Biochemist: The target is a conjugal transfer protein: MNTYNNFTVKETNLLSIYMTGSKEGLLVAMNAALPFMEGEMRDFAARTLAKVGRMTEAEFTGLALYPADEV

The starting binder is an antibody Fv: VH: QVQLLQSGAELVRPGSSVKISCKASGYPSPFSTDHWVKQRPGQGLEWIGQIIPEFGLTHYNGNFRDKATLTADKSSSTAYMHLSSLTSEDSAVYFCARRILGRFYFSYWGQGTLVTVSA VL: DIQMTQSPASLSVSVGETVTITCRASENVDRDLIWYQQKQGKSPQLLVYASSKLADGVPSRFSGSGSGTQYSLKINSLQSEDFGSYYCQHNYAISYTFGAGTKLEIK

Computed backbone of the complex, before any changes:
């Protein structure tokens, strides 16, 4: 199963912090978090968020951000 | 398994400050966030904020933004909460809690630290 | 921020009865709803996550349900060890909010 296509470990860690069970929830959480970030961290988070925004729901559902016993 | 051990009880005067520690032991996950929760005597639980040591980020409940400051020392696996300008309203048990990334809930809780602000 | 309205605030019941505790959110929380049990003098313990999934070791007499803005925790055939306080929790965006709690007491 291809679960982390086109994301680095650092990107998946960031996504896992804000994941709430859906793509929409993740986007809401990360957009809420961006104003509290500065400099390179904000740019990194914004680029990571943009990568998620370009994914289809099917691609996002295939992204395994949680242990199997959690989902 | 992870155990969260908090620093001991504090008896402090109004207007002072206190710093509470929360040390993780065992095999701590590198993928976690640390949370702080307040519980006044006979009252409910109130989320204070979280710290995300990997990215140096903090997020606060607006009610605590001018009261609490969260920090962490990754090398010692210890999180800290500093409470400033203490009043009797700050007398409470304070819990640290840890959310393992990939989960929606607090997986581990510290034993609580009683802070008593006495005039 | 999302407000969580938990009811009832307290409940006096007998062993063997069935109890339902409710939690209402001011906005849709999309089943991101957690229940904790706290016995007196102890730290909270996880009971239910994702609205309806039981944590490991939680007896099957506990069940969670709900969607949108309305959620419930049900305890069938109440046991003596079930007395204590219960809290719902929501994690939305960057915030975590607890309900005010329900104290479950022996009648």

Where do they meet?

Structural biologist: On a mostly helical surface. Numbering runs sequentially along each chain; I label binder residues heavy or light, and the rest are the target's. Heavy-chain loops surround Ile17 and reach Asn13, Leu14 and Met41, while light CDR3 lies against Tyr18, Val28, Ala32, Ala33 and Phe36. All structures and outcomes here are computed predictions, untested by experiment. Each trial edits the best design so far, the template.

Biochemist: What does heavy Arg99 to Leu do, in CDR3?

Structural biologist: It is predicted to weaken binding greatly. The arginine hydrogen-bonds to the backbone of Ile17, which a leucine side chain cannot do, and the variant has no reliable pose.

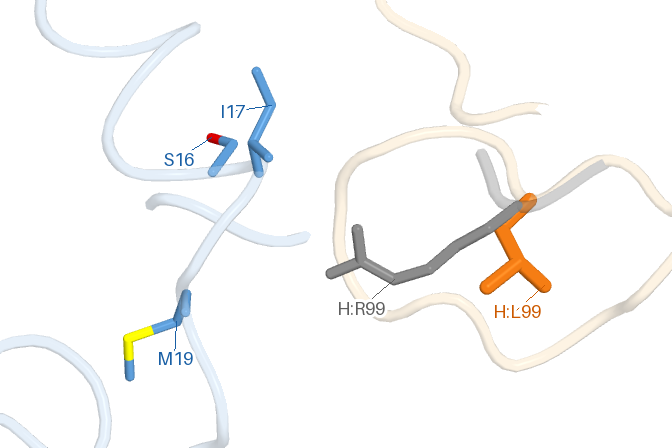
Heavy Arg99 (gray) to Leu (orange), overlaid on the template's pose, with target Ser16, Ile17 and Met19 in blue. In every panel, a dashed line is a polar contact in that particular model; the text goes by what most predictions agree on, which may be fewer bonds.

Biochemist: And light Asn91 to Asp, in CDR3?

Structural biologist: That is expected to hurt badly. The asparagine only grazes Thr20, yet the variant cannot be placed confidently. So faint a contact explains little; perhaps the new charge is poorly accommodated.

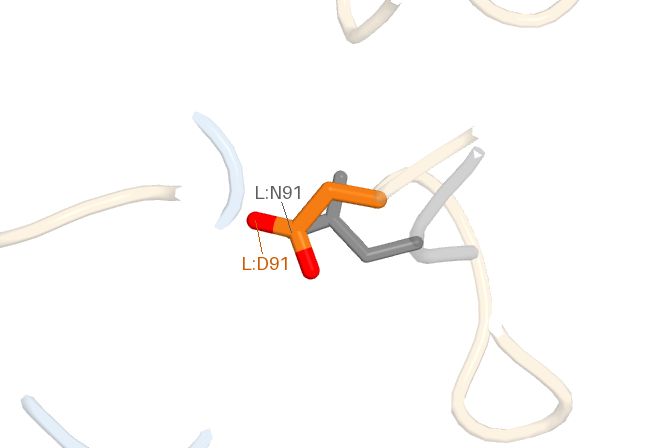
Light Asn91 to Asp, overlaid on the template's pose.

Biochemist: What about heavy Phe55 to Asp, in CDR2?

Structural biologist: Binding is predicted to weaken sharply. The ring rests against Lys10, Asn13, Leu14, Ile17 and Met41. A small, charged side chain probably suits that largely greasy patch poorly, and no dependable pose emerges.

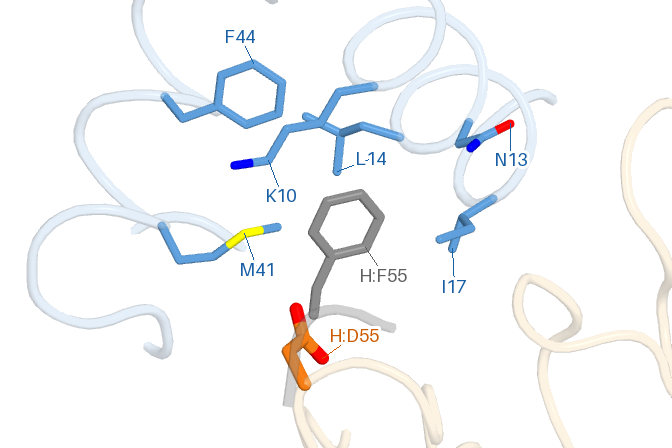
Heavy Phe55 to Asp, with target Lys10, Asn13, Leu14, Ile17 and Met41.

Biochemist: How does heavy Gly102 to Tyr fare, in CDR3?

Structural biologist: It is expected to make little difference, so the template stays. Tyrosine packs against Ser16, Leu65, Tyr66 and Pro67, which glycine only brushes, and light Asp30 gains a hydrogen bond to Ser22. Lost packing of heavy Glu54 against Asn13 and light Ile94 against Phe36 may offset that.

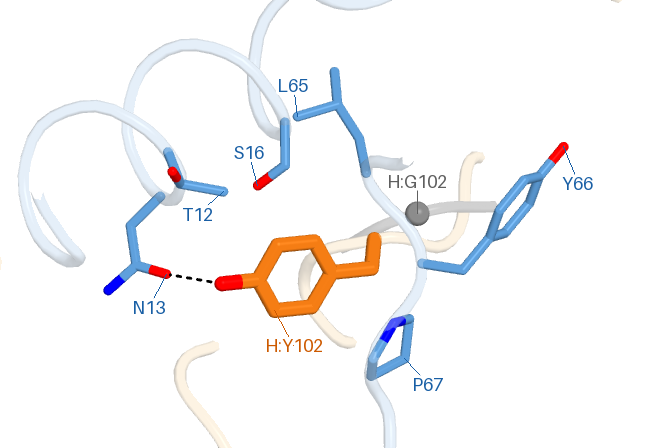
Heavy Gly102 to Tyr, with target Ser16, Leu65, Tyr66 and Pro67.

Biochemist: Suppose heavy Phe55 to Gly comes with heavy Leu101 to Met, in CDR3?

Structural biologist: The pair is expected to hurt severely. The ring is gone, as is the leucine that covers Ser16 and Ile17, and the pose becomes uncertain. This trial cannot separate their effects.

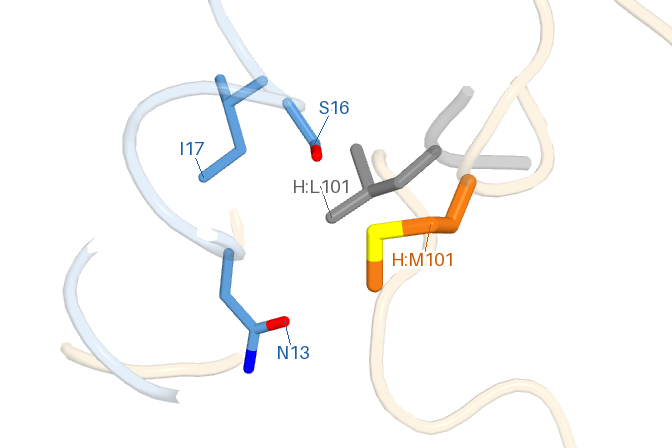
Heavy Leu101 to Met, overlaid on the template's pose, with target Asn13, Ser16 and Ile17.

Biochemist: And heavy Phe55 to Tyr?

Structural biologist: It is predicted to weaken binding. Tyrosine keeps Leu14, Ile17 and Met41 but loses Lys10 and Asn13. Heavy Glu54 also loses its hydrogen bond to Asn13, and heavy Thr33 leaves Ile17. The added hydroxyl may nudge the loop aside.

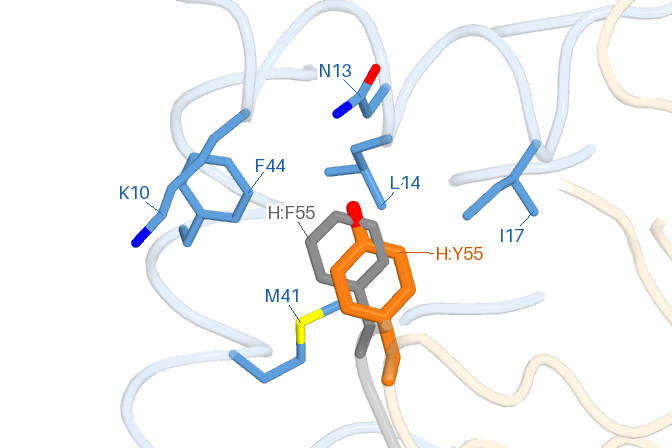
Heavy Phe55 to Tyr, with target Lys10, Asn13, Leu14, Ile17 and Met41.

Biochemist: What happens with light Ala93 to Gly, in CDR3?

Structural biologist: This is expected to help, and it enters the template. Alanine skims Val28, Ala29 and Ala32, and glycine only Ala29. The contacts don't explain the gain, though a freer backbone might let the loop settle better.

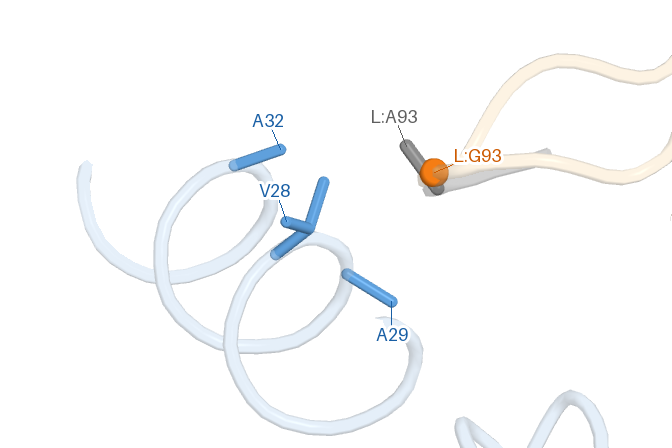
Light Ala93 to Gly, with target Val28, Ala29 and Ala32.

Biochemist: How about heavy Phe55 to Asp with light Gly93 to Met?

Structural biologist: Together they are predicted to weaken binding greatly. No trustworthy pose remains. Replacing the ring with aspartate does that alone, so the effect of methionine near Ala29 is unknown.

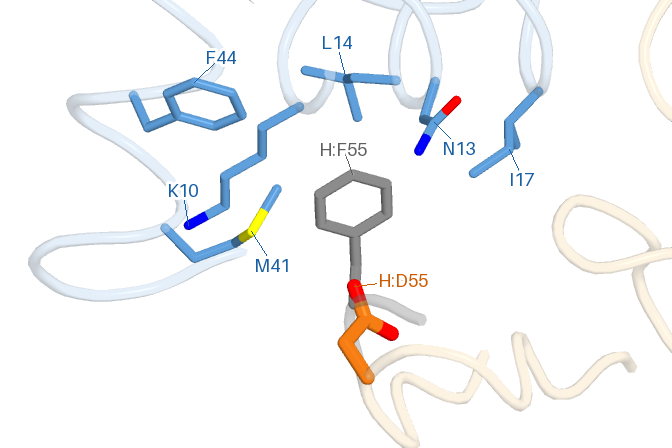
Heavy Phe55 to Asp, overlaid on the template's pose, with target Leu14, Ile17 and Met41.

Biochemist: And heavy Leu57 to Ile, in CDR2, with light Ile94 to Leu, in CDR3?

Structural biologist: That combination is expected to hurt. Heavy Ile57 still meets Met37 and Met41, while light Leu94 keeps Tyr18, Ala32 and Ala33 but loses Phe36. Light Tyr92 comes off Val28, although heavy Ile100 gains Asp69. Branching seems to matter, but either edit could be responsible.

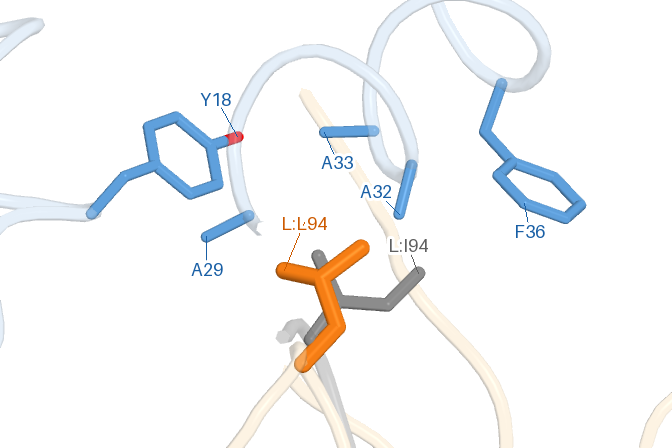
Light Ile94 to Leu, with target Tyr18, Ala32, Ala33 and Phe36.

Biochemist: What about heavy Leu57 to Trp?

Structural biologist: Much weaker binding is predicted. Leucine fits against Met37 and Met41, whereas tryptophan yields no convincing pose, plausibly because it is too bulky.

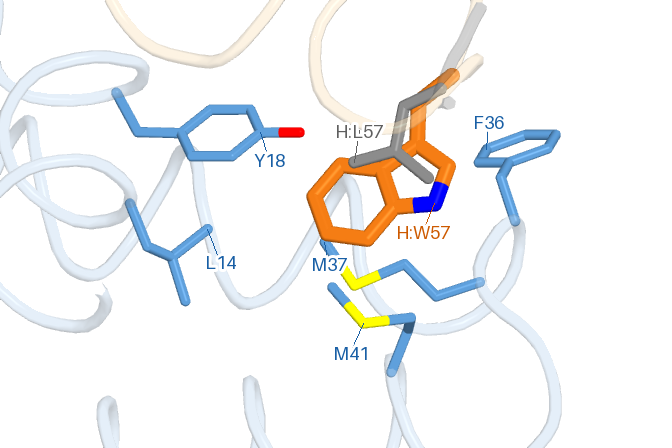
Heavy Leu57 to Trp, with target Phe36, Met37 and Met41.

Biochemist: How does heavy Arg99 to Leu do on the current template?

Structural biologist: Again it is expected to hurt badly. The hydrogen bond to Ile17 disappears, leucine finds no lasting contact, the pose shifts, and heavy Phe104 loses Thr20.

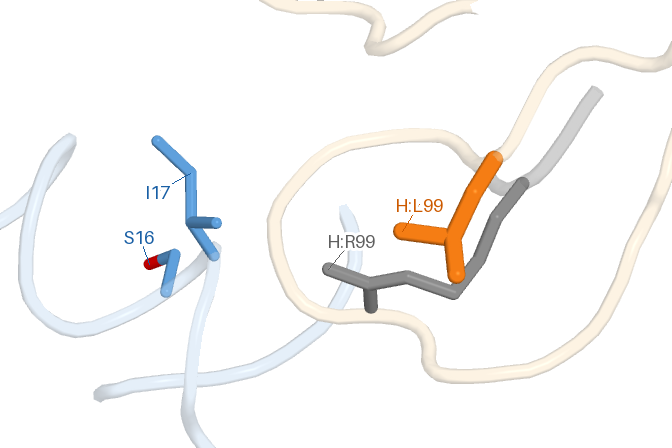
Heavy Arg99 to Leu, with target Ser16 and Ile17.

Biochemist: And heavy Gly102 to Asn?

Structural biologist: Predicted binding is about unchanged, so glycine stays. A glancing contact with Tyr66 gives way to equally faint ones with Leu65 and Pro67, and heavy Glu54 loses its packing against Asn13.

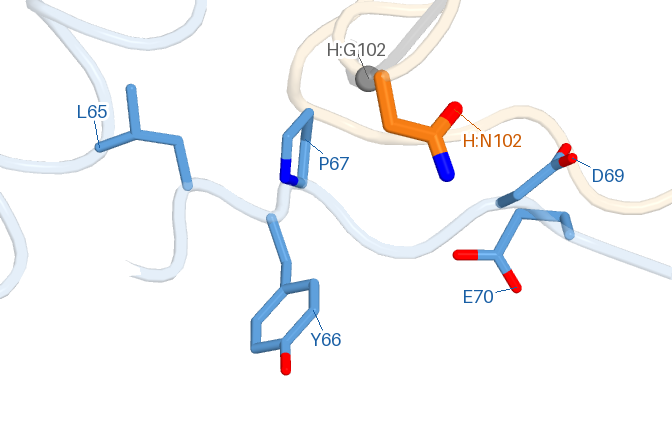
Heavy Gly102 to Asn, with target Leu65, Tyr66 and Pro67.

Biochemist: What does heavy Phe55 to Leu do?

Structural biologist: It is expected to hurt. Leucine holds Leu14, Ile17 and Met41 and adds Tyr18, but misses Lys10 and Asn13. As with tyrosine, heavy Glu54 loses its hydrogen bond. Hydrophobicity alone apparently isn't enough.

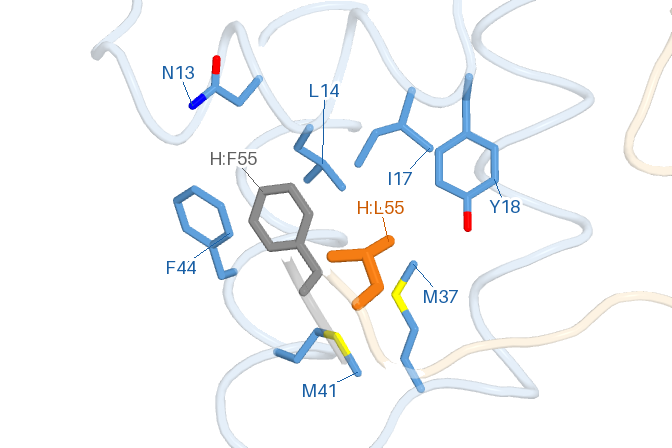
Heavy Phe55 to Leu, with target Leu14, Ile17, Tyr18 and Met41.

Biochemist: How about heavy Ser32 to Phe, in CDR1, with heavy Leu101 to Gly?

Structural biologist: They are predicted to strengthen binding, and both join the template. Serine has no stable contact, while phenylalanine just reaches Ile17. Glycine gives up leucine's packing against Ser16 and Ile17, merely brushing Ser16 and Pro67, and heavy Phe55 loses Ile17. However, heavy Gly102 gains a backbone-to-backbone hydrogen bond with Ser16. Less bulk may let the loop approach, but neither edit can be credited alone.

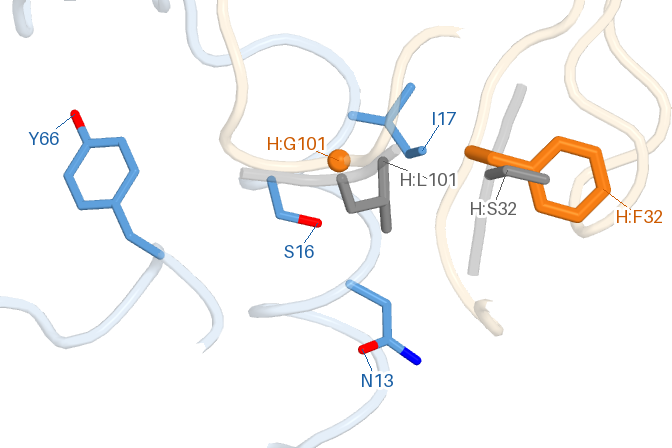
Heavy Leu101 to Gly and heavy Ser32 to Phe, with target Asn13, Ser16, Ile17 and Tyr66.

Biochemist: And heavy Arg99 to Lys?

Structural biologist: No real change is expected, and the template keeps arginine. Lysine makes the same hydrogen bond to the backbone of Ile17, suggesting that a long, positively charged donor is what counts.

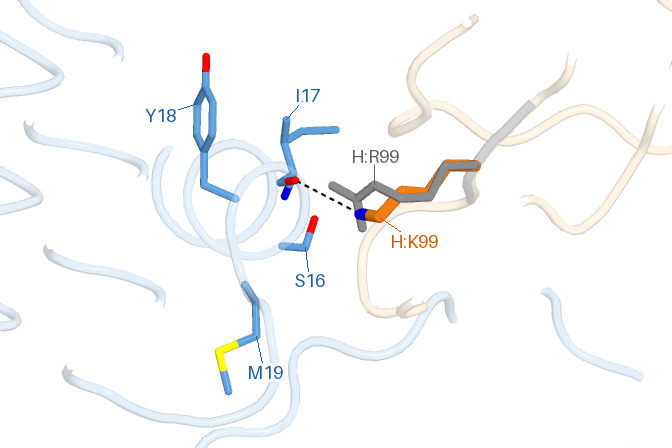
Heavy Arg99 to Lys, with target Ser16, Ile17, Tyr18 and Met19.

Biochemist: What happens with heavy Ile52 to Gln, in CDR2?

Structural biologist: It is predicted to weaken binding substantially. Isoleucine contacts Ile17 and Tyr18, glutamine only Ile17. Heavy Phe55 regains Ile17, but heavy Thr33 loses it, and the bond from heavy Glu54 to Asn13 breaks. A polar amide is probably ill suited to this nonpolar spot.

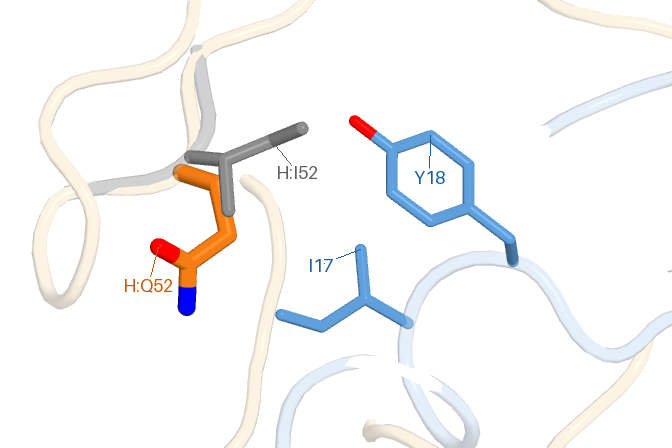
Heavy Ile52 to Gln, with target Ile17 and Tyr18.

Biochemist: And heavy Phe55 to Pro with heavy Tyr108 to Ser, in CDR3?

Structural biologist: These are expected to hurt a great deal. Proline loses the ring's contacts with Lys10, Asn13, Leu14 and Met41, and serine loses a slight touch on Val71. Heavy Glu54 no longer bonds to Asn13, and heavy Phe104 leaves Tyr66. Losing the ring may contribute, though the edits aren't separated.

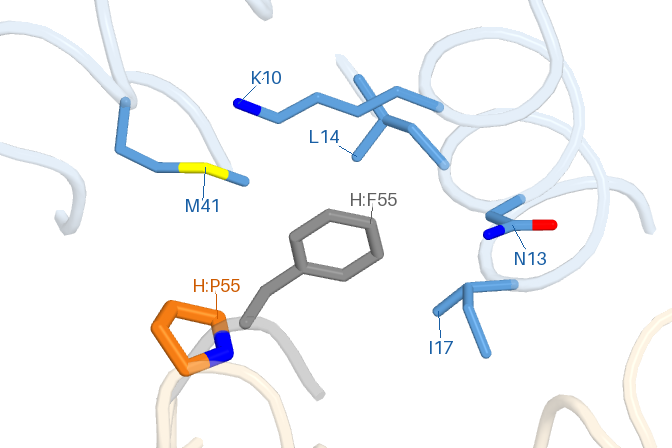
Heavy Phe55 to Pro, with target Lys10, Asn13, Leu14, Ile17 and Met41.

Biochemist: What about heavy Phe31 to Val, in CDR1?

Structural biologist: That is expected to help, and it is carried forward. Phenylalanine lies against Asn13, while valine meets both Asn13 and Ile17. The compact, branched side chain may fit the helix more closely.

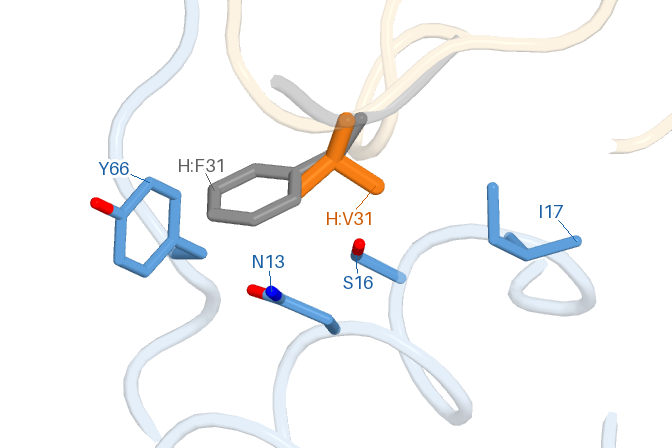
Heavy Phe31 to Val, with target Asn13, Ser16, Ile17 and Tyr66.

Biochemist: Which design is best overall?

Structural biologist: The one combining light Ala93 to Gly, heavy Ser32 to Phe, heavy Leu101 to Gly and heavy Phe31 to Val. It has a confidently modelled interface and is predicted to bind far better than the start: VH: QVQLLQSGAELVRPGSSVKISCKASGYPSPVFTDHWVKQRPGQGLEWIGQIIPEFGLTHYNGNFRDKATLTADKSSSTAYMHLSSLTSEDSAVYFCARRIGGRFYFSYWGQGTLVTVSA VL: DIQMTQSPASLSVSVGETVTITCRASENVDRDLIWYQQKQGKSPQLLVYASSKLADGVPSRFSGSGSGTQYSLKINSLQSEDFGSYYCQHNYGISYTFGAGTKLEIK

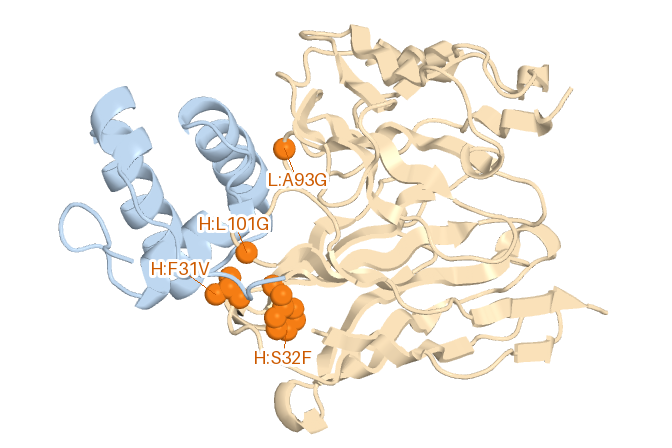
The final complex, with the target pale blue, the binder pale orange and side chains that differ from the start as orange spheres.

Biochemist: So what does this target want from a binder?

Structural biologist: The predictions favor closely fitted hydrophobic side chains around Ile17, Tyr18 and Met41: heavy Val31, heavy Ile52, heavy Phe55 and heavy Leu57, with light Ile94 reaching Phe36. They also favor arginine or lysine at heavy 99, bonding to the backbone of Ile17, and keeping heavy Glu54 bonded to Asn13. Glycine suits light 93, as it does heavy 101 when paired with heavy Phe32, while heavy 102 tolerates the larger residues tried without benefit. They disfavor replacing heavy Phe55, even with tyrosine or leucine, and argue against glutamine at heavy 52, tryptophan at heavy 57, leucine at heavy 99 and aspartate at light 91.